# Side-chain replacements in a minibinder against rat vitamin D-binding protein

The site on the albumin domain of rat vitamin D-binding protein poses a problem of mixed chemistry. Its helices present leucines, valines and aromatic rings among glutamates and lysines, so a binder must cover nonpolar surface while leaving charged groups access to water or a polar partner. The structures and binding effects described here are all computed, not measured.

Target sequence: LERGRDYEKDKVCQELSTLGKDDFRSLSLILYSRKFPSSTFEQVSQLVKEVVSLTEECCAEGADPNCYDTRTSELSIKSCESDAPFPVHPGTSECCTKEGLERKLCMAALSHQPQEFPAYVEPTNDEICEAFRKDPKGFADQFLFEYSSNYGQAPLPLLVGYTKSYLSMVGSCCTSAKPTVCFLKERLQMKQ

Starting binder, 63 residues in four helices: QLESYLSVFKNPRKWLRFSFFFRVFAFFGAGGLSDEEIERIDQEEEDLLNSYSEEEYEEMENL

Computed backbone of the complex, before any changes:
Amino acid sequence: LERGRDYEKDKVCQELSTLGKDDFRSLSLILYSRKFPSSTFEQVSQLVKEVVSLTEECCAEGADPNCYDTRTSELSIKSCESDAPFPVHPGTSECCTKEGLERKLCMAALSHQPQEFPAYVEPTNDEICEAFRKDPKGFADQFLFEYSSNYGQAPLPLLVGYTKSYLSMVGSCCTSAKPTVCFLKERLQMKQ
Amino acid sequence: QLESYLSVFKNPRKWLRFSFFFRVFAFFGAGGLSDEEIERIDQEEEDLLNSYSEEEYEEMENL
């Protein structure tokens, strides 16, 4: 009996256990945003939600032995439906002409693509802090998506490093006695 | 604060390992791997993690 049937499931369950749910979700959001840079935040968020859900359910004690294979196959099929709320890669339509394992491998092999950006008006520091105070987790998720989709071709350590620095700046400065001064100082350090 | 929501960034070996898993299994379901393929995948993971020096890991931790 070959262990190849359970290898992927065992690895993803190990990753969930090692990272914990919140970290697993955040990394998935970054990596899917990089993979599908033309997608909306809602599309990527929904895919991440489905992946986290299937992983938790299939890694749970007593889960059906076929849970992972079944749920990932369903996700692959669902991604090809015309009204799917999931991200669409330009190469997805070719992958959708395939079935079963071949489709899954085709989807997994889709590469990052450069994204053309619409004009973007940066928020003011006050607008950033208002969004952060209203919903810190939602603010962080939106930023993870936007930065990862915009700069998905950057080496991952640089992308993670900037993300960490930016969120640290917002958390510190929006809780500071003098947010404007805090932002001025921190933004200069980040520009180098 | 936000750092408590994103604690994973403090441990580069963990997020690098997950990024490798994701690169190989982005849509999950590579099933049917031979023992040779599994050994190759495990070796590639270790090679990635070992491709960074201790200084580089310290820099990632301190970003």

Each variant is made from, and compared with, the parent, meaning the best design so far. Target residues are labelled as such, and all others belong to the binder.

(1) Tyr5→Ala, Phe28→Ile and Ala30→Ile. Tyr5 in helix 1 and loop residue Phe28 only graze the target, while the Ala30 backbone hydrogen-bonds to target Glu8. The combination is expected to help and becomes the parent. Ile28 packs against target Lys104 and Ala108, its backbone bonding to target Glu8 and Lys104, and Ile30 adds contact with target Leu105. A better-seated loop probably contributes, though no replacement is tested alone.

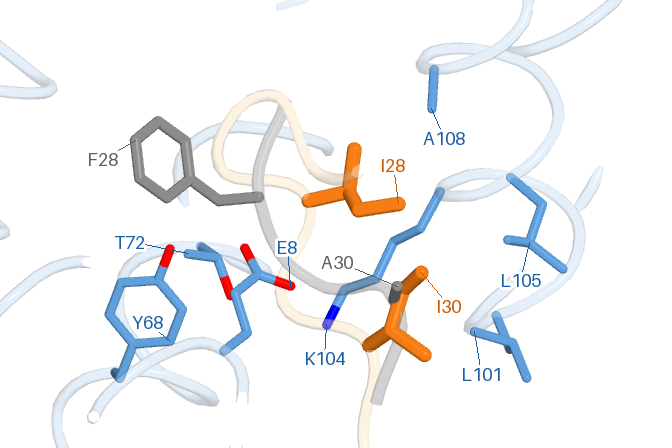
Phe28→Ile and Ala30→Ile near target Glu8, Lys104, Leu105 and Ala108, with old side chains gray, new ones orange and target residues blue. Only one of the repeated predictions is pictured each time, with dashes for its possible hydrogen bonds; only those that persist from model to model count as bonds in the text.

(2) Phe22→Leu and Leu33→Ser. Phe22 in helix 2 lies against target Leu31, Tyr32 and Lys35, and loop residue Leu33 against target Tyr7. The calculation strongly disfavors this variant. Leu22 no longer reaches target Lys35, and Ser33 gives up target Tyr7, suggesting that the smaller side chains bury too little surface.

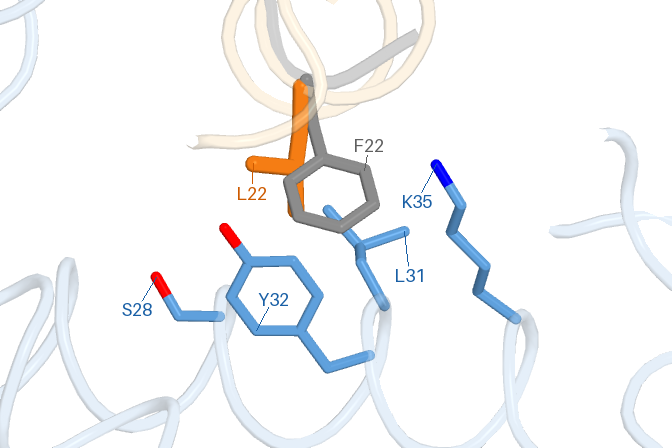
Phe22→Leu beside target Leu31, Tyr32 and Lys35.

(3) Arg17→Tyr, Phe25→Lys and Glu45→Tyr. In helix 2, Arg17 touches target Glu15 and Phe25 covers target Tyr7 and Glu8. Glu45 in helix 3 forms a salt bridge with target Lys11. By the model, the variant is far less likely to bind. No reliable pose emerges, perhaps because aromatic packing and a charge pair are removed together.

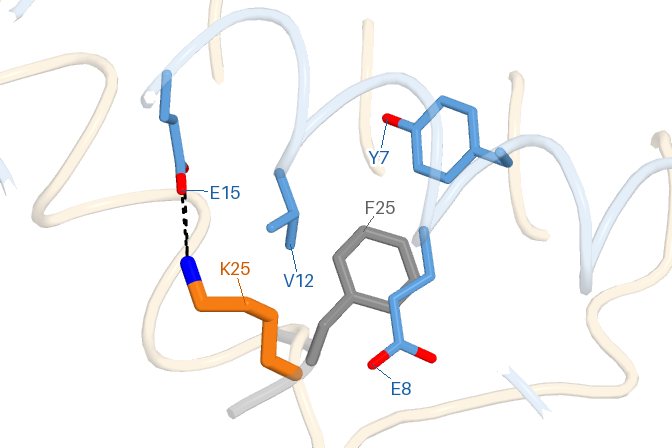
Phe25→Lys near target Tyr7, Glu8 and Val12.

(4) Phe9→Met and Asp42→Phe. Phe9 in helix 1 sits among target Ile30, Val160, Thr163 and Lys164. Asp42 in helix 3 hydrogen-bonds to target Tyr7 and pairs with target Lys11. These replacements are expected to hurt badly. The binder cannot be placed with confidence, and losing either the ring or the carboxylate could be responsible.

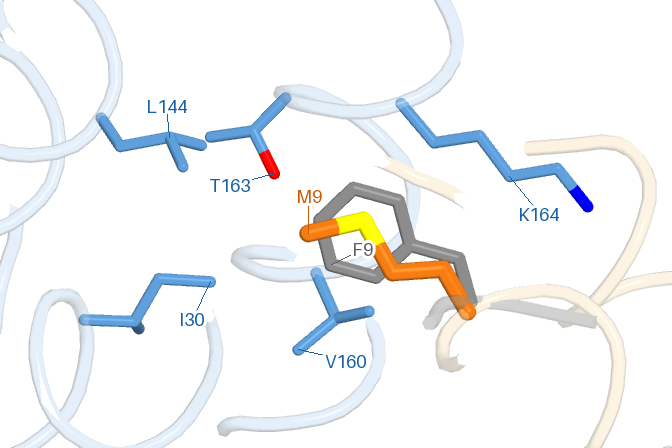
Phe9→Met among target Ile30, Val160, Thr163 and Lys164.

(5) Trp15→Arg and Ala26→Gly. Trp15 in helix 2 spans target Leu27, Leu156, Pro157 and Val160, whereas loop residue Ala26 makes little contact. A much weaker binder is expected, and its pose is uncertain. Arginine plausibly brings an unpaired charge to a nonpolar patch, while glycine may loosen the loop.

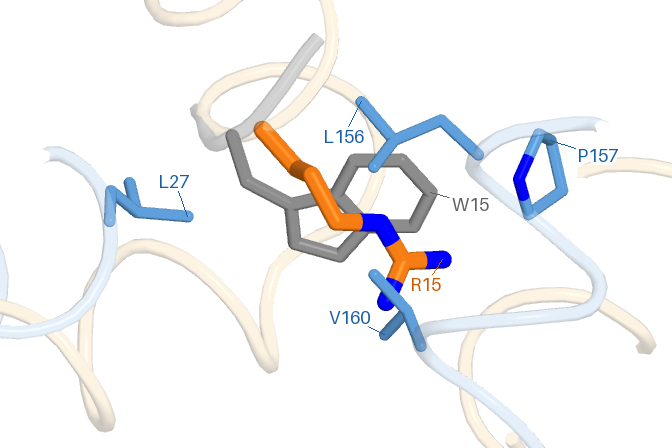
Trp15→Arg, laid onto the parent's pose, with target Leu27, Leu156, Pro157 and Val160.

(6) Gln1→Met and Val8→Asn. The terminal Gln1 brushes target Pro136, and Val8 in helix 1 rests on target Asp23 and Leu27. The calculation disfavors the pair. Asn8 hydrogen-bonds to target Asp23 and the backbone of target Leu19 but leaves target Leu27, while Leu2 and Leu6 lose target Leu167. The new polar contacts apparently do not repay the lost packing.

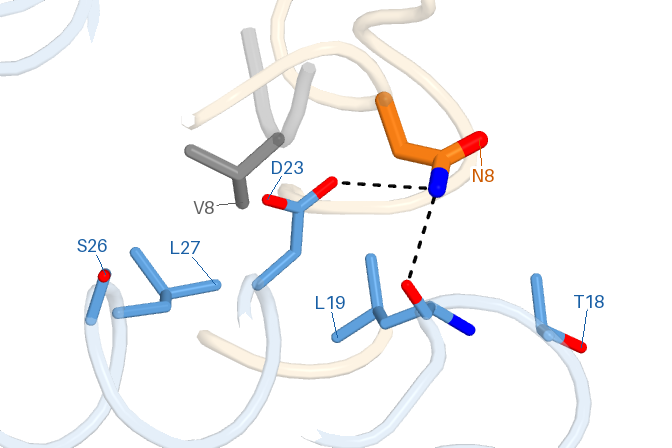
Val8→Asn beside target Leu19, Asp23 and Leu27.

(7) Phe25→Tyr and Phe27→Leu. Phe25 covers target Tyr7 and Glu8, and loop residue Phe27 nestles among target Val12, Phe24, Tyr32 and Val51. The model finds binding much less likely. Tyr25 keeps the same partners, but Leu27 only skims its surroundings, so an underfilled pocket is a likely contributor.

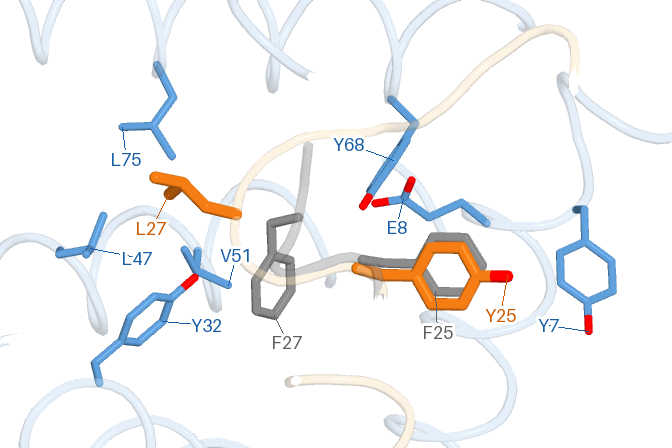
Phe27→Leu and Phe25→Tyr with target Tyr7, Glu8, Tyr32 and Val51.

(8) Phe18→Met and Asp35→Lys. Phe18 in helix 2 contacts target Glu15, Leu19, Phe24, Leu27 and Leu31, and Asp35 in helix 3 pairs with target Arg3. This variant is expected to be a weaker binder. Met18 retains only target Leu27, and Lys35 trades the salt bridge for contact with target Tyr7. Both losses may matter.

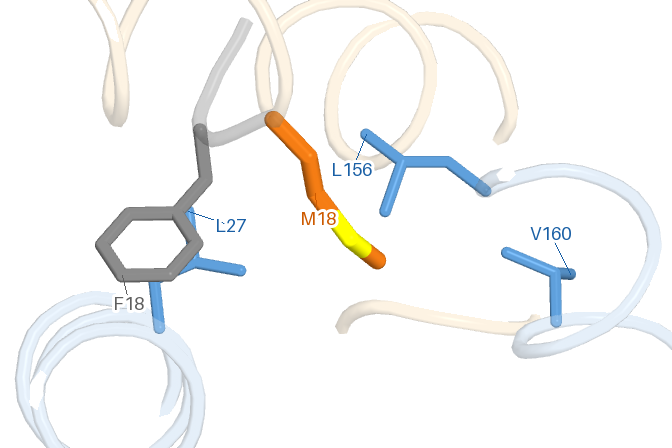
Phe18→Met, with the parent laid onto the new pose, near target Leu27, Leu156 and Val160.

(9) Val8→Ile, Ile38→Tyr and Leu63→Gln. Val8 meets target Asp23 and Leu27, Ile38 in helix 3 meets target Arg3 and Tyr7, and the terminal Leu63 meets target Gly161. The set is strongly disfavored by the calculation. Ile8 makes only glancing contact, Tyr38 exchanges target Arg3 for a hydrogen bond to target Gly4, and Gln63 keeps its neighbour. Added bulk at positions 8 and 38 may unseat the helices.

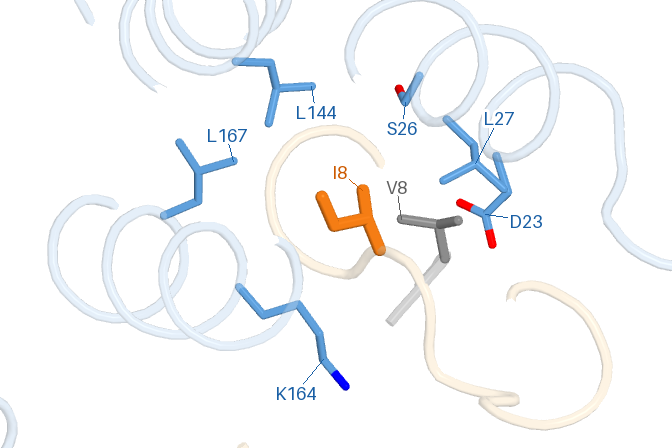
Val8→Ile near target Asp23, Leu27 and Lys164.

(10) Leu6→Asn and Glu45→Arg. Leu6 in helix 1 lies along target Lys164, Leu167 and Ser168, and Glu45 pairs with target Lys11. The change is expected to hurt greatly and yields no trustworthy pose. Asparagine probably suits the nonpolar contact poorly, and arginine could repel the target lysine.

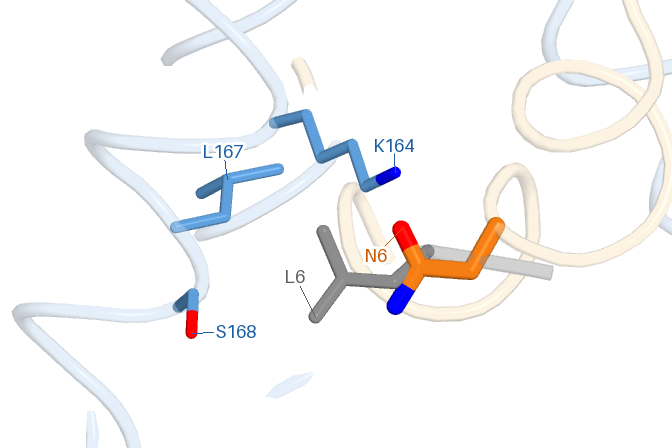
Leu6→Asn, laid onto the parent's pose, with target Lys164, Leu167 and Ser168.

(11) Phe18→Tyr and Phe21→Lys. Phe18 occupies the leucine-rich patch around target Phe24, and Phe21, a turn further on, covers target Glu8, Lys11 and Val12. The result is expected to be a far weaker binder. Tyr18 keeps its packing and hydrogen-bonds to target Ser28, while Lys21 pairs with target Glu15 but loses target Glu8 and Val12. Stripping water from these polar groups may cost more than their bonds return.

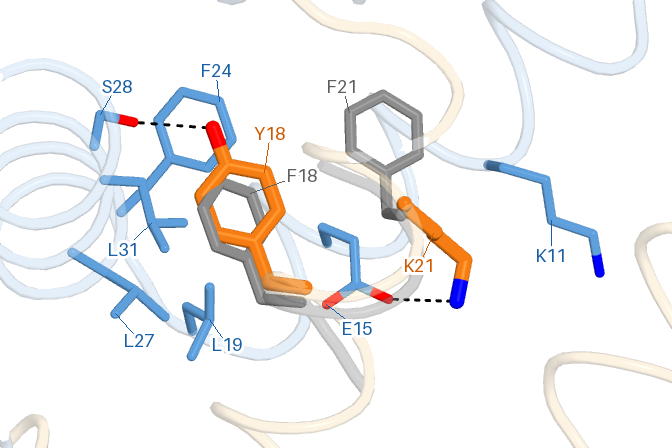
Phe18→Tyr and Phe21→Lys with target Lys11, Glu15, Phe24 and Ser28.

(12) Lys14→Asn, Phe22→Trp and Ala26→Leu. Lys14 in helix 2 touches target Thr18 and Leu19. Phe22 lies against target Leu31, Tyr32 and Lys35, and Ala26 grazes the last two. Binding is less likely, by the model. Asn14 loses target Thr18, Trp22 keeps the same partners, and Leu26 reaches target Met107 and Ala108. Phe27 loses target Tyr32, possibly through crowding by its enlarged neighbours.

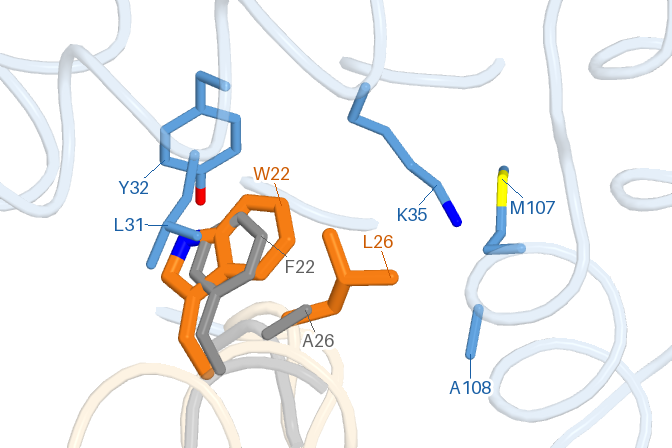
Phe22→Trp and Ala26→Leu with target Leu31, Tyr32, Lys35, Met107 and Ala108.

(13) Phe9→Ile and Ile38→Phe. Phe9 fills the space by target Ile30 and Val160, and Ile38 rests on target Arg3 and Tyr7. The calculation heavily disfavors the variant and finds no dependable pose. Both positions remain hydrophobic, which suggests that shape matters at one or both.

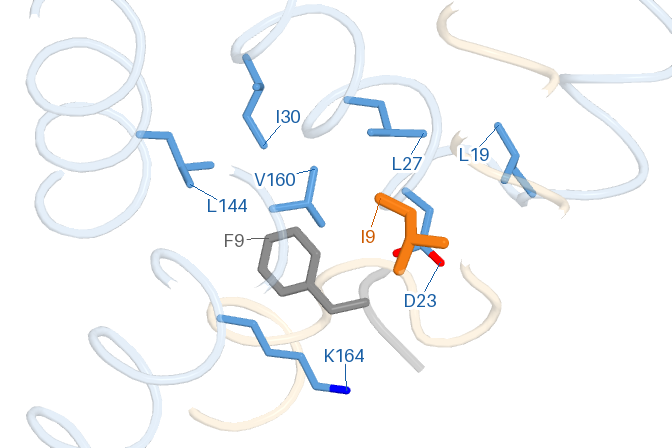
Phe9→Ile near target Leu27, Ile30, Val160 and Lys164.

(14) Ile28→Met and Leu63→Ala. Ile28 packs against target Lys104 and Ala108, and Leu63 against target Gly161. The calculation favors this variant, which becomes the parent. Met28 adds target Met107, though its backbone bond to target Lys104 is lost, and Ala63 makes only light contact. Methionine's longer, flexible chain may fit this patch better, but its effect cannot be separated from that of Ala63.

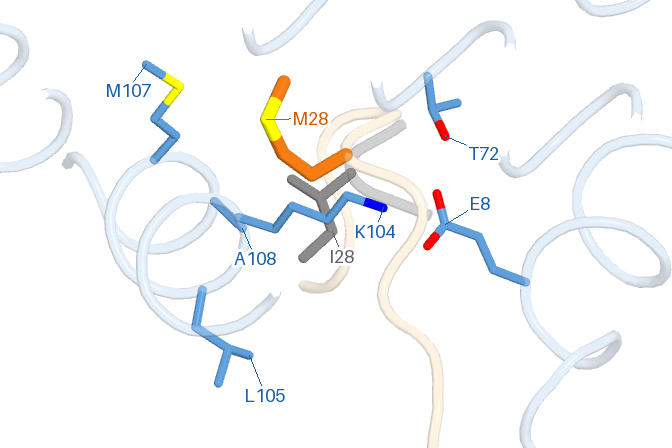
Ile28→Met beside target Glu8, Lys104, Met107 and Ala108.

(15) Gln1→Leu, Val24→Met and Met60→Val. Gln1 and Val24 graze target Pro136 and Ala108, respectively. Met60 in helix 4 touches target Pro157, and its backbone bonds to target Lys164. Together the replacements are expected to hurt considerably. Leu1 gains packing on target Pro136 and Lys137, Met24 stays peripheral, and Val60 loses the backbone bond. Met28 also loses its bond to target Glu8, hinting at a wider shift.

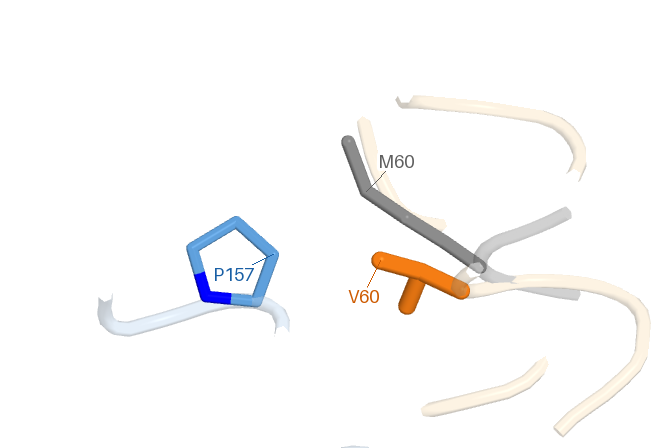
Met60→Val beside target Pro157.

(16) Phe9→Trp and Phe25→Met. Phe9 contacts target Ile30, Val160, Thr163 and Lys164, and Phe25 contacts target Tyr7 and Glu8. This variant is much less likely to bind, by the model, and its placement is unresolved. Tryptophan may be too large for the pocket, or methionine a poor substitute for a flat ring.

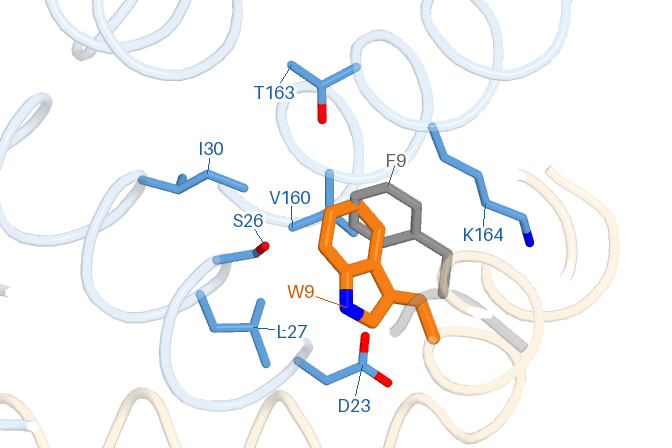
Phe9→Trp among target Ile30, Val160, Thr163 and Lys164.

(17) Ser7→Gly and Phe18→Leu. Ser7 in helix 1 hydrogen-bonds to target Asp23, and Phe18 reaches across target Leu19, Phe24, Leu27 and Leu31. A far weaker binder is expected. Gly7 loses the bond, and Leu18 falls short of target Leu31 despite gaining a backbone bond to target Glu15. Reduced packing and a more flexible helix are plausible causes.

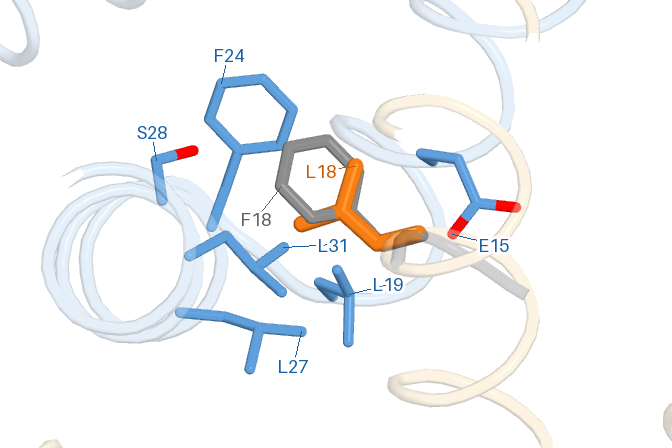
Phe18→Leu with target Glu15, Leu19, Phe24, Leu27 and Leu31.

(18) Leu6→His and Arg17→Val. Leu6 lies against target Lys164 and Leu167, and Arg17 against target Glu15. The pair is strongly disfavored by the calculation. Val17 keeps its partner, but His6 scarcely reaches the target, and Leu2, Val8 and Phe9 all lose packing. Helix 1 therefore appears less well seated.

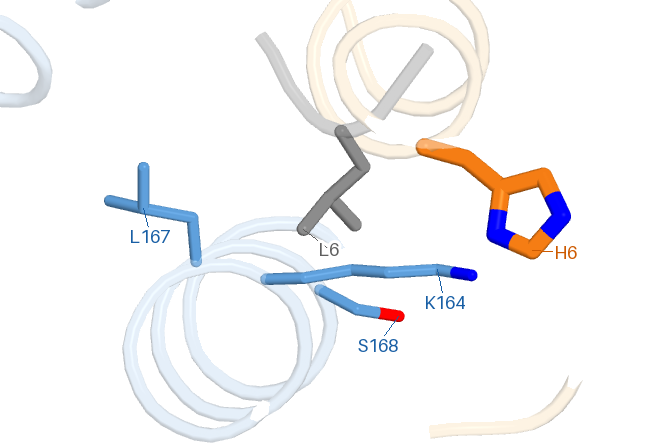
Leu6→His near target Lys164, Leu167 and Ser168.

The best design is variant 14, which carries Tyr5→Ala, Phe28→Met (by way of isoleucine), Ala30→Ile and Leu63→Ala. It is expected to be a much stronger binder than the starting design.

Final sequence: QLESALSVFKNPRKWLRFSFFFRVFAFMGIGGLSDEEIERIDQEEEDLLNSYSEEEYEEMENA

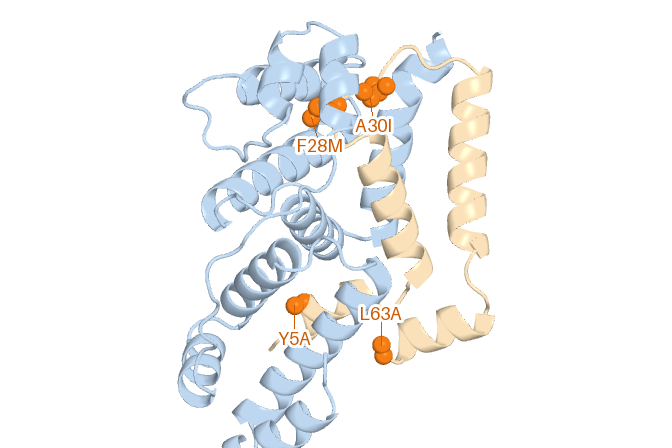
The final complex, with the target pale blue, the binder pale orange and side chains that differ from the start as orange spheres.

Against this target, the predictions favor an aromatic core of Phe9, Trp15, Phe18, Phe21, Phe22, Phe25 and Phe27, supported by aliphatic Leu6, Val8 and Leu33. In the loop, they favor methionine at 28 and isoleucine at 30, covering target Lys104, Leu105, Met107 and Ala108 while the backbone bonds to target Glu8. The favored designs also keep Ser7 opposite target Asp23, Asp35 near target Arg3, and Asp42 and Glu45 opposite target Lys11. Because every variant combines replacements, each single-position preference is an inference. Overall, the predictions argue against resizing the core rings, exchanging nonpolar packing for polar or charged groups, and removing the acids that face the target's basic residues.